User: The target is a cassava (Manihot esculenta) protein with a bifunctional inhibitor/plant lipid transfer protein/seed storage helical domain. The binder is a nanobody, and each chain is numbered sequentially.

Target: MTGKKNSLWGFGLVVFIVMMSSASKTVHGFSCGEAVAALQPCLPFLKGNSRYLNVLCCVDIRAVSDKAATTEDRRNLCQCFKKAGTAAGVKPEKARQIPKKCLMKVPVPLDPTVDCTK

Starting nanobody: QVQLVESGGGSVQAGGSLRLSCAASGQTFSIKSLGWFRQAPGKEREGVAALYPRLGITYYADSVKGRFTVSLDNAKNTVYLQMNSLKPEDTALYYCAATDYFSVVDSDDDEDAYWGQGTQVTVSA

Modelled complex:
Amino acid sequence: MTGKKNSLWGFGLVVFIVMMSSASKTVHGFSCGEAVAALQPCLPFLKGNSRYLNVLCCVDIRAVSDKAATTEDRRNLCQCFKKAGTAAGVKPEKARQIPKKCLMKVPVPLDPTVDCTK
Amino acid sequence: QVQLVESGGGSVQAGGSLRLSCAASGQTFSIKSLGWFRQAPGKEREGVAALYPRLGITYYADSVKGRFTVSLDNAKNTVYLQMNSLKPEDTALYYCAATDYFSVVDSDDDEDAYWGQGTQVTVSA
Repeated sequence: MTGKKNSLWGFGLVVFIVMMSSASKTVHGFSCGEAVAALQPCLPFLKGNSRYLNVLCCVDIRAVSDKAATTEDRRNLCQCFKKAGTAAGVKPEKARQIPKKCLMKVPVPLDPTVDCTK
Repeated sequence: QVQLVESGGGSVQAGGSLRLSCAASGQTFSIKSLGWFRQAPGKEREGVAALYPRLGITYYADSVKGRFTVSLDNAKNTVYLQMNSLKPEDTALYYCAATDYFSVVDSDDDEDAYWGQGTQVTVSA
């Protein structure tokens, strides 16, 4: 029972609750907190703690990307990922590998150094 | 040690179908992912599709999603790639790969993966 995903209350759930201002602040049912928590499987690779990228990372990126349909949605998520990625220690060079490793176009980059006005 | 042998390649006209097979033998107990890669002349090897049996997940490159289906026959230790609606850009040497971890396999991880010798697929216009 130790090590269950549900024991991630400290960061996953807290980030969801605190970062989600509420469903009324989400454009398409996806708040910043929900998006960041969904990408948790990506963190070991993005922080440089694992050379292997978990496939659940790629699955979750597709789900989040599919919900970012408008330019405004993508800009909002970009700012969200930039702030969260900087705080979590995401390495830009690892983030830039994600599109190739996940075999997909990634319309909202995970690289915390990008210019989100695009 | 794991050995992978691909078969089922061939020539087909655009719009056609092929089914590739990858038979695994040896110490297959530790395999956690089974996937397909392809390499066209002059291009880098790229991932096509993968299957993660213990996770119940299949994963596809955007370029083949909806056209290709990966599946596994556990009794035969054989993974299949059903390729429908083939296009000339699908022309490549197709490789099977297997790993003992849950990552997406890419060409930079070949020391950590078992690879087959490849089977040629050619799609004419």

What is the site like?

Advisor: It spans the target's helix and loop residues in the stretches Arg51 to Arg62 and Gln97 to Lys105, mixing hydrophobic side chains with positive charges. The nanobody meets it with CDR2, CDR3 and part of its framework. All structures and binding effects here, however plausible, are computed rather than measured. Each candidate is compared with its parent, the best design so far.

User: What happens with Y59W and D106Y?

Advisor: This candidate ranks worse. In the parent, binder Tyr59 lies against target Val55, Cys58, Val59, Arg62 and Cys102 and hydrogen-bonds to the Cys102 backbone, while binder Asp106 forms a salt bridge with target Lys101. The swaps remove that hydroxyl and that charge, but the candidate cannot be placed reliably, so neither takes the blame alone.

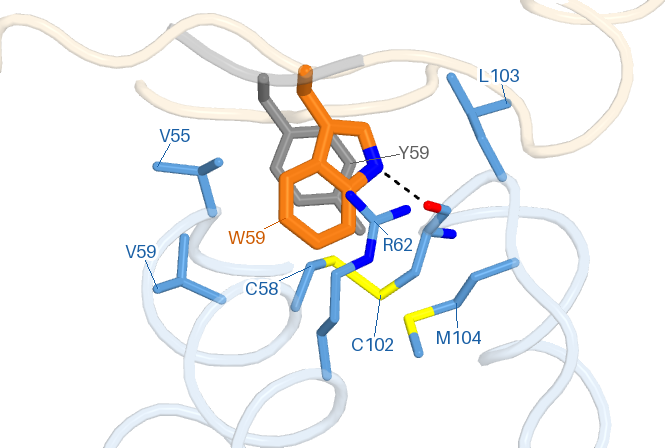
Y59W, with the old side chain gray, the new one orange, and target residues including Val55, Arg62 and Cys102 blue. The close-ups each come from a single predicted structure, whose polar contacts are dashed; the text counts only contacts that most of the models share.

User: And Y101G with F102A?

Advisor: Predicted binding is far weaker. Binder Tyr101 normally rests on target Tyr52, and binder Phe102 shares a backbone hydrogen bond with target Val55. No dependable pose emerges after the swaps; lost packing and a floppier CDR3 are possible causes.

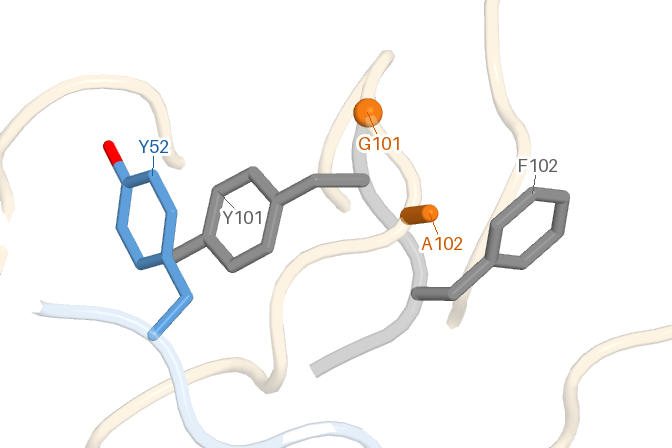
Y101G and F102A, overlaid on the parent's pose beside target Tyr52.

User: What does F102N do?

Advisor: It ranks better and becomes the parent. Binder Asn102 keeps the backbone bond to target Val55, so the contacts don't explain the gain. Perhaps a small polar side chain suits a spot where the ring has no target surface to cover.

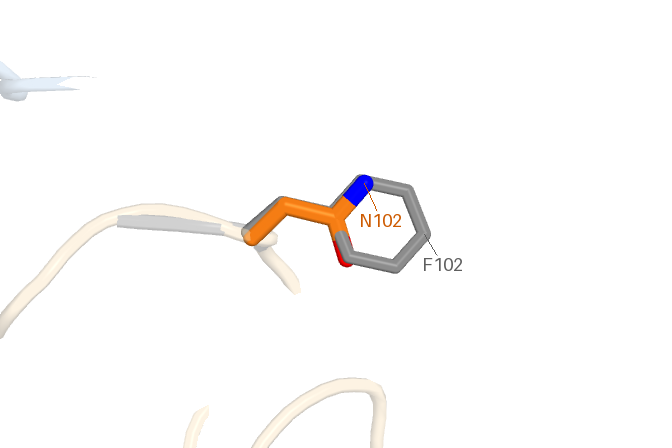
F102N, with no target residue near enough to draw.

User: How about Y52E in CDR2?

Advisor: The candidate is far less likely to bind, by the model. Binder Glu52 still touches target Val55, as the tyrosine does, but binder Tyr59 loses its packing and hydrogen bond with target Arg62 and its bond to the target Cys102 backbone. A charge against valine may unsettle the neighbouring interface.

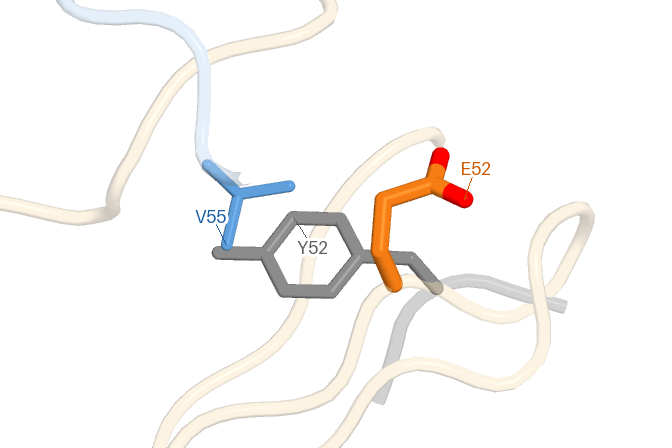
Y52E beside target Val55.

User: What about D100N with Y101R?

Advisor: The pair is predicted to strengthen binding, and both swaps carry forward. Binder position 100 has no stable target contact either way, and Arg101 takes over the tyrosine's packing against target Tyr52, a good partner for arginine's flat, charged tip. Binder Val104 gains packing against target Leu53, though other contacts go, including a salt bridge from binder Asp108 to target Lys100. The credit cannot be divided.

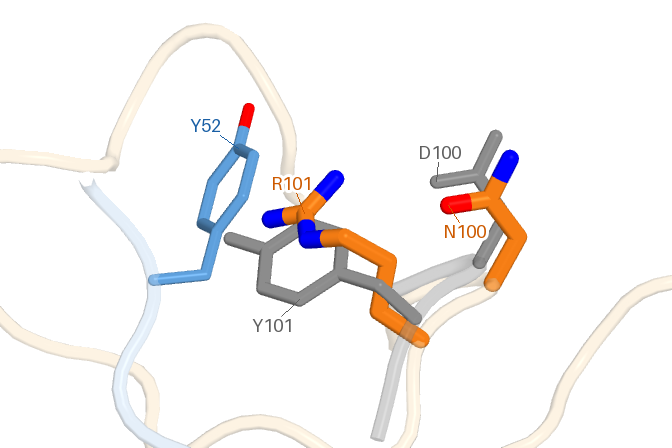
D100N and Y101R with target Tyr52.

User: How do R101D and V104I fare?

Advisor: They rank far worse. Binder Asp101 gives up arginine's contact with target Tyr52. Binder Ile104 keeps the backbone bond to target Leu53 but moves its packing from there to target Val55 and Cys58, and binder Ile57 leaves target Leu56. Aspartate seems poorly suited to covering a ring, though either swap could be responsible.

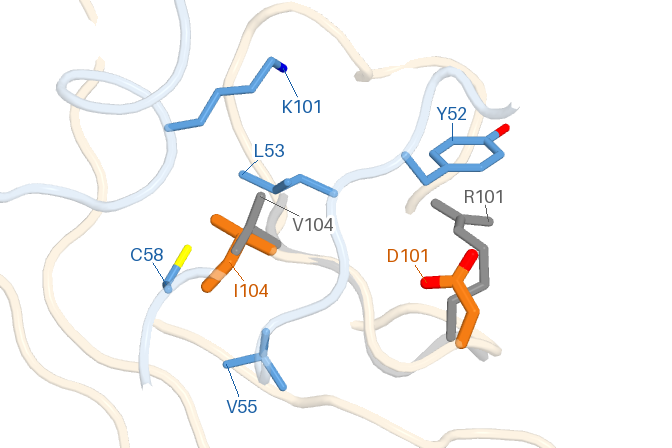
R101D and V104I with target Tyr52, Leu53, Val55 and Cys58.

User: And D109G?

Advisor: Predicted binding is about the same, so the parent stays. Neither aspartate nor glycine at binder position 109 holds a steady target contact. Binder Ile57 gains packing against target Val59, without evident benefit.

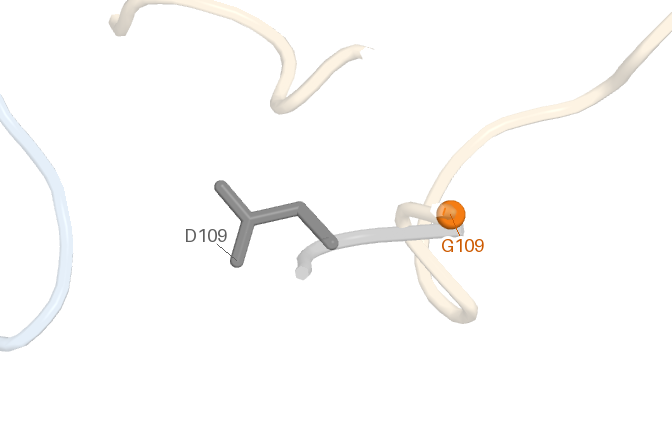
D109G, with the parent overlaid on the new pose and no target residue close enough to show.

User: What comes of R101W with N102Y?

Advisor: This is expected to be a weaker binder. Binder Trp101 still meets target Tyr52, and binder Tyr102 retains the backbone bond to target Val55, but binder Val104 stops packing against target Leu53. The bulky rings may reshape the loop.

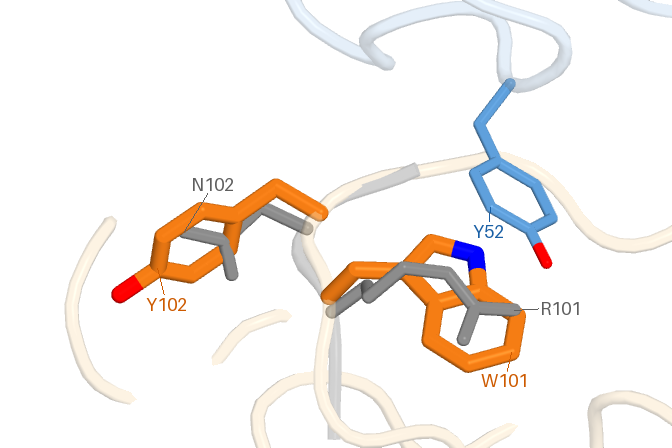
R101W and N102Y near target Tyr52.

User: And R101W with D109V?

Advisor: That combination ranks worse. Binder position 101 loses its hold on target Tyr52, while binder Val109, unlike the aspartate, reaches that ring. Binder Asp108 gains a salt bridge to target Lys101. Tryptophan is the common suspect in this candidate and the previous one, though neither isolates it.

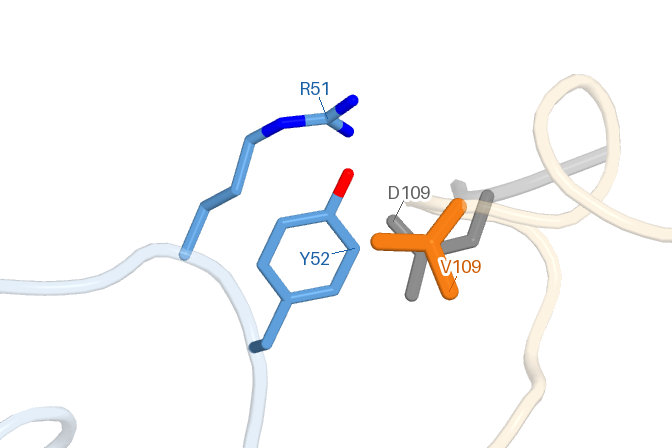
D109V with target Arg51 and Tyr52.

User: What about S103T and D112Y?

Advisor: They are predicted to weaken binding. Binder Thr103 touches target Tyr52 as serine does, but binder Tyr112 loses aspartate's hydrogen bond to that residue and finds no lasting replacement. Binder Ile57 also leaves target Leu56. Gains elsewhere, such as binder Val105 against target Leu103, apparently fail to compensate.

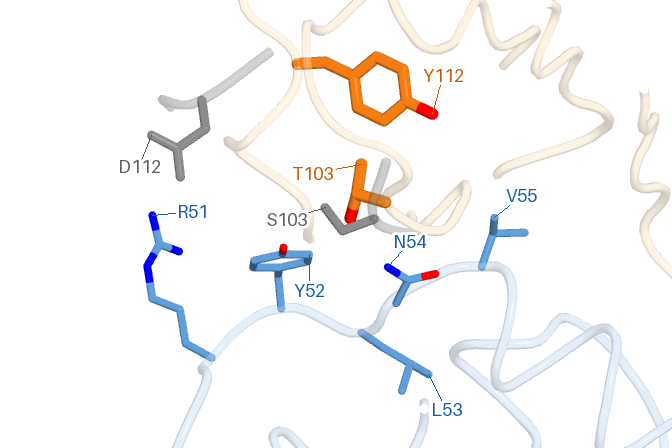
S103T and D112Y beside the target stretch from Arg51 to Val55.

User: How does D109N do?

Advisor: Predicted binding is stronger, and this becomes the parent. Binder Asn109 settles against target Tyr52, where aspartate has no steady contact. Binder Asp108 gains a backbone hydrogen bond to target Arg51 and a salt bridge to target Lys101, and binder Ile57 reaches target Val59. Since glycine makes little difference here, removing the charge seems insufficient; the neutral amide probably adds useful packing.

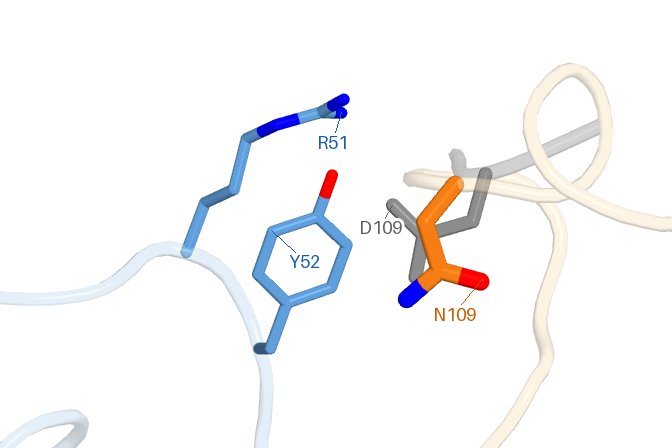
D109N beside target Arg51 and Tyr52.

User: What does R101M do?

Advisor: It makes the nanobody less likely to bind, by the model. Binder Arg101 both packs against and hydrogen-bonds to target Tyr52 in this parent. Methionine keeps only the packing, which suggests that arginine's polar, charged end matters as well as its length.

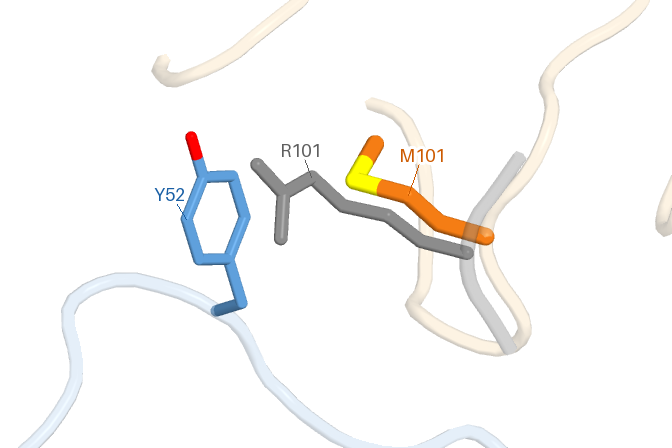
R101M next to target Tyr52.

User: And L55T with Y59W?

Advisor: The candidate ranks far worse. Binder Leu55 only grazes target Val55 and Leu56, and threonine has no stable contact. Binder Trp59 still covers target Cys58, Val59 and Arg62 but loses tyrosine's packing and hydrogen bond with target Cys102. In the binder's framework, Tyr60 and Asp62 lose their bonds to target Arg62, and Ala61 leaves target Leu103. The larger ring may displace this segment, although L55T could contribute.

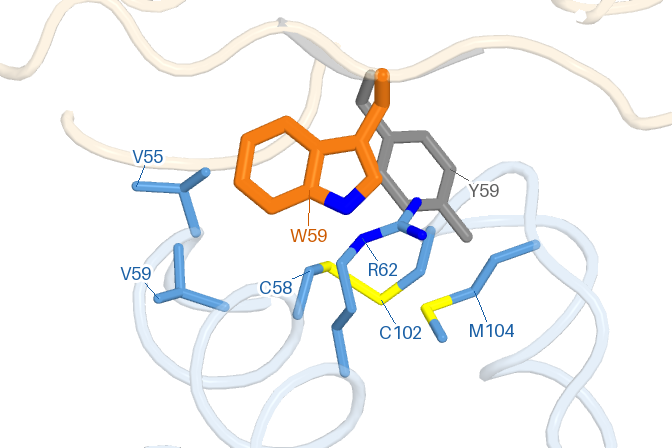
Y59W, with the parent overlaid on the new pose, among target residues including Cys58, Val59, Arg62 and Cys102.

User: What about Y52F with Y59H?

Advisor: Predicted binding is much weaker. Binder Phe52 stays against target Val55. Binder His59 preserves the hydrogen bond to the target Cys102 backbone but none of tyrosine's packing, and binder Val104 shifts its packing from target Leu53 to Val55. The bond alone seems insufficient, though the missing hydroxyl at binder position 52 may also count.

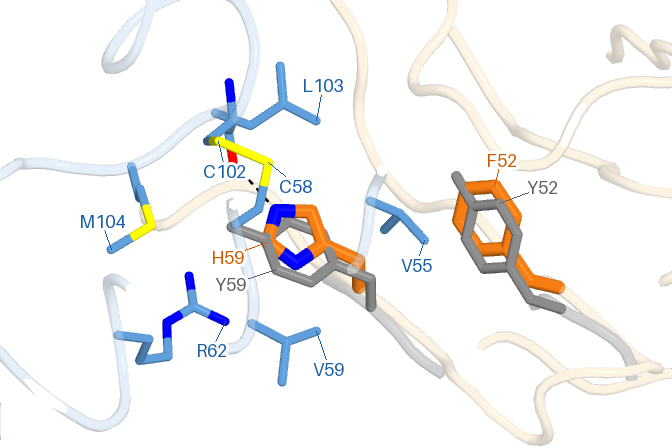
Y52F and Y59H with target residues including Val55, Cys58, Arg62 and Cys102.

User: And Y59V by itself?

Advisor: It ranks worse. The pose shifts, and binder Val59 touches target Leu103 in place of tyrosine's partners, target Cys58, Val59, Arg62 and Cys102. Binder Ile57, Tyr60 and Ala61 lose contacts too. Valine probably lacks the reach to fill this spot, and its side chain cannot hydrogen-bond.

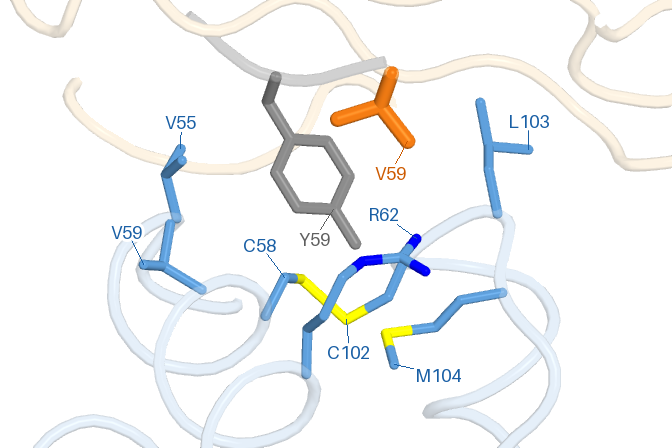
Y59V among target residues including Val59, Arg62, Cys102 and Leu103.

User: What happens with D108L and D112K?

Advisor: The result is expected to be a much weaker binder. In the parent, binder Asp108 pairs with target Lys101 and makes a backbone hydrogen bond to target Arg51, while binder Asp112 pairs with that arginine and both packs against and hydrogen-bonds to target Tyr52. Neither replacement holds a contact, and binder Asn109 leaves target Tyr52. Removing acids and adding a lysine probably suits this positive surface poorly.

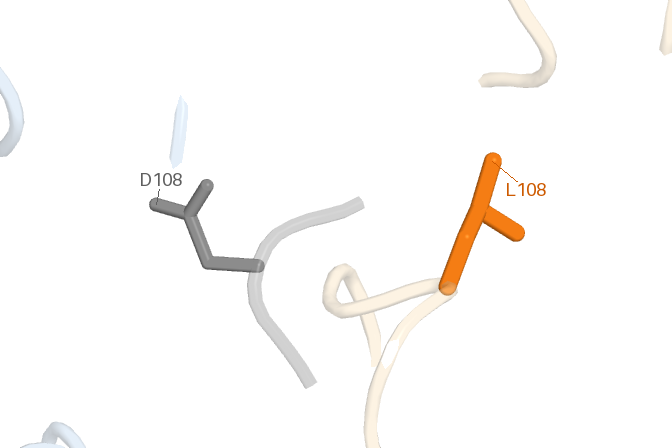
D108L, with the parent overlaid on the new pose and no target residue within drawing range.

User: How does V104I fare alone?

Advisor: Its rank is essentially unchanged, so the parent keeps valine. Binder Ile104 retains the backbone bond and packing with target Leu53 and adds target Val55 and Cys58, while binder Ile57 loses target Val59. This points to R101D as the likelier problem in the earlier pair, although the parent differs.

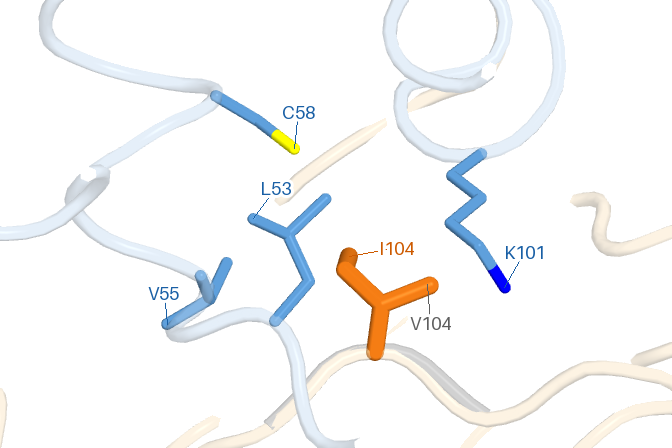
V104I with target Leu53, Val55, Cys58 and Lys101.

User: And Y52L?

Advisor: It is predicted to weaken binding greatly. Binder Leu52 still touches target Val55, but binder Tyr59 trades target Val59 for Leu103 and loses its bond to the target Cys102 backbone. Binder Ala61 also leaves target Leu103. Leucine and glutamate both disturb binder Tyr59, so the loss of tyrosine's shape is a likelier explanation than charge alone.

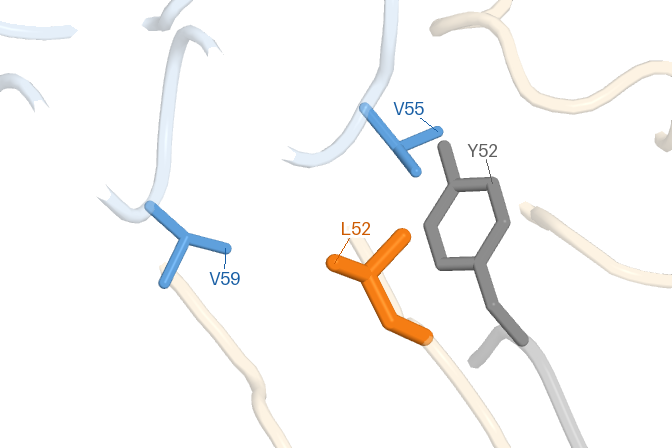
Y52L beside target Val55 and Val59.

User: Which design is best overall?

Advisor: The one carrying D100N, Y101R, F102N and D109N. It ranks far better than the start, and its interface is predicted with confidence.

Final nanobody: QVQLVESGGGSVQAGGSLRLSCAASGQTFSIKSLGWFRQAPGKEREGVAALYPRLGITYYADSVKGRFTVSLDNAKNTVYLQMNSLKPEDTALYYCAATNRNSVVDSDNDEDAYWGQGTQVTVSA

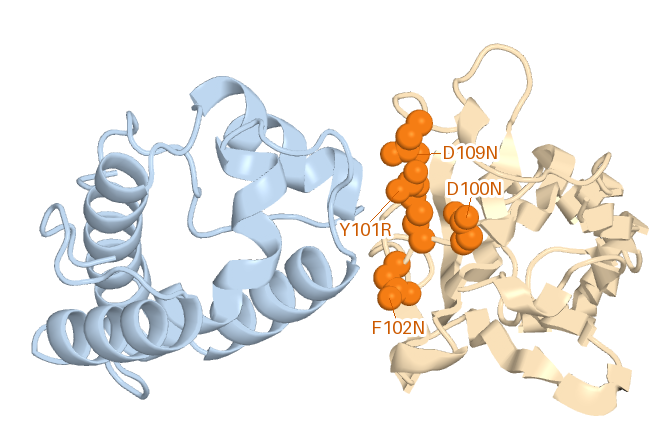
The whole final complex, with the target pale blue, the binder pale orange and the side chains that differ from the start as orange spheres.

User: What does this target want from a binder?

Advisor: In CDR2, the predictions favor tyrosine at binder positions 52 and 59. The first rests on target Val55 and seems to support the second, which combines broad packing with a hydrogen bond to the target Cys102 backbone. Binder Tyr60, Ala61 and Asp62 extend that patch over target Arg62 and Leu103, though no swap tests them.

In CDR3, they favor polar side chains that can also pack around target Tyr52: arginine at binder position 101 and asparagine at 109. Binder positions 102 and 104 bond through their backbones, with asparagine preferred to phenylalanine at the first and valine or isoleucine acceptable at the second. Acids at binder positions 106, 108, 111 and 112 complement target Lys101 and Arg51, though their separate contributions are untested.

The predictions argue against replacing either of those CDR2 tyrosines, giving up binder Arg101 for a hydrophobic or acidic residue, or stripping away the acids that face the target's positive charges.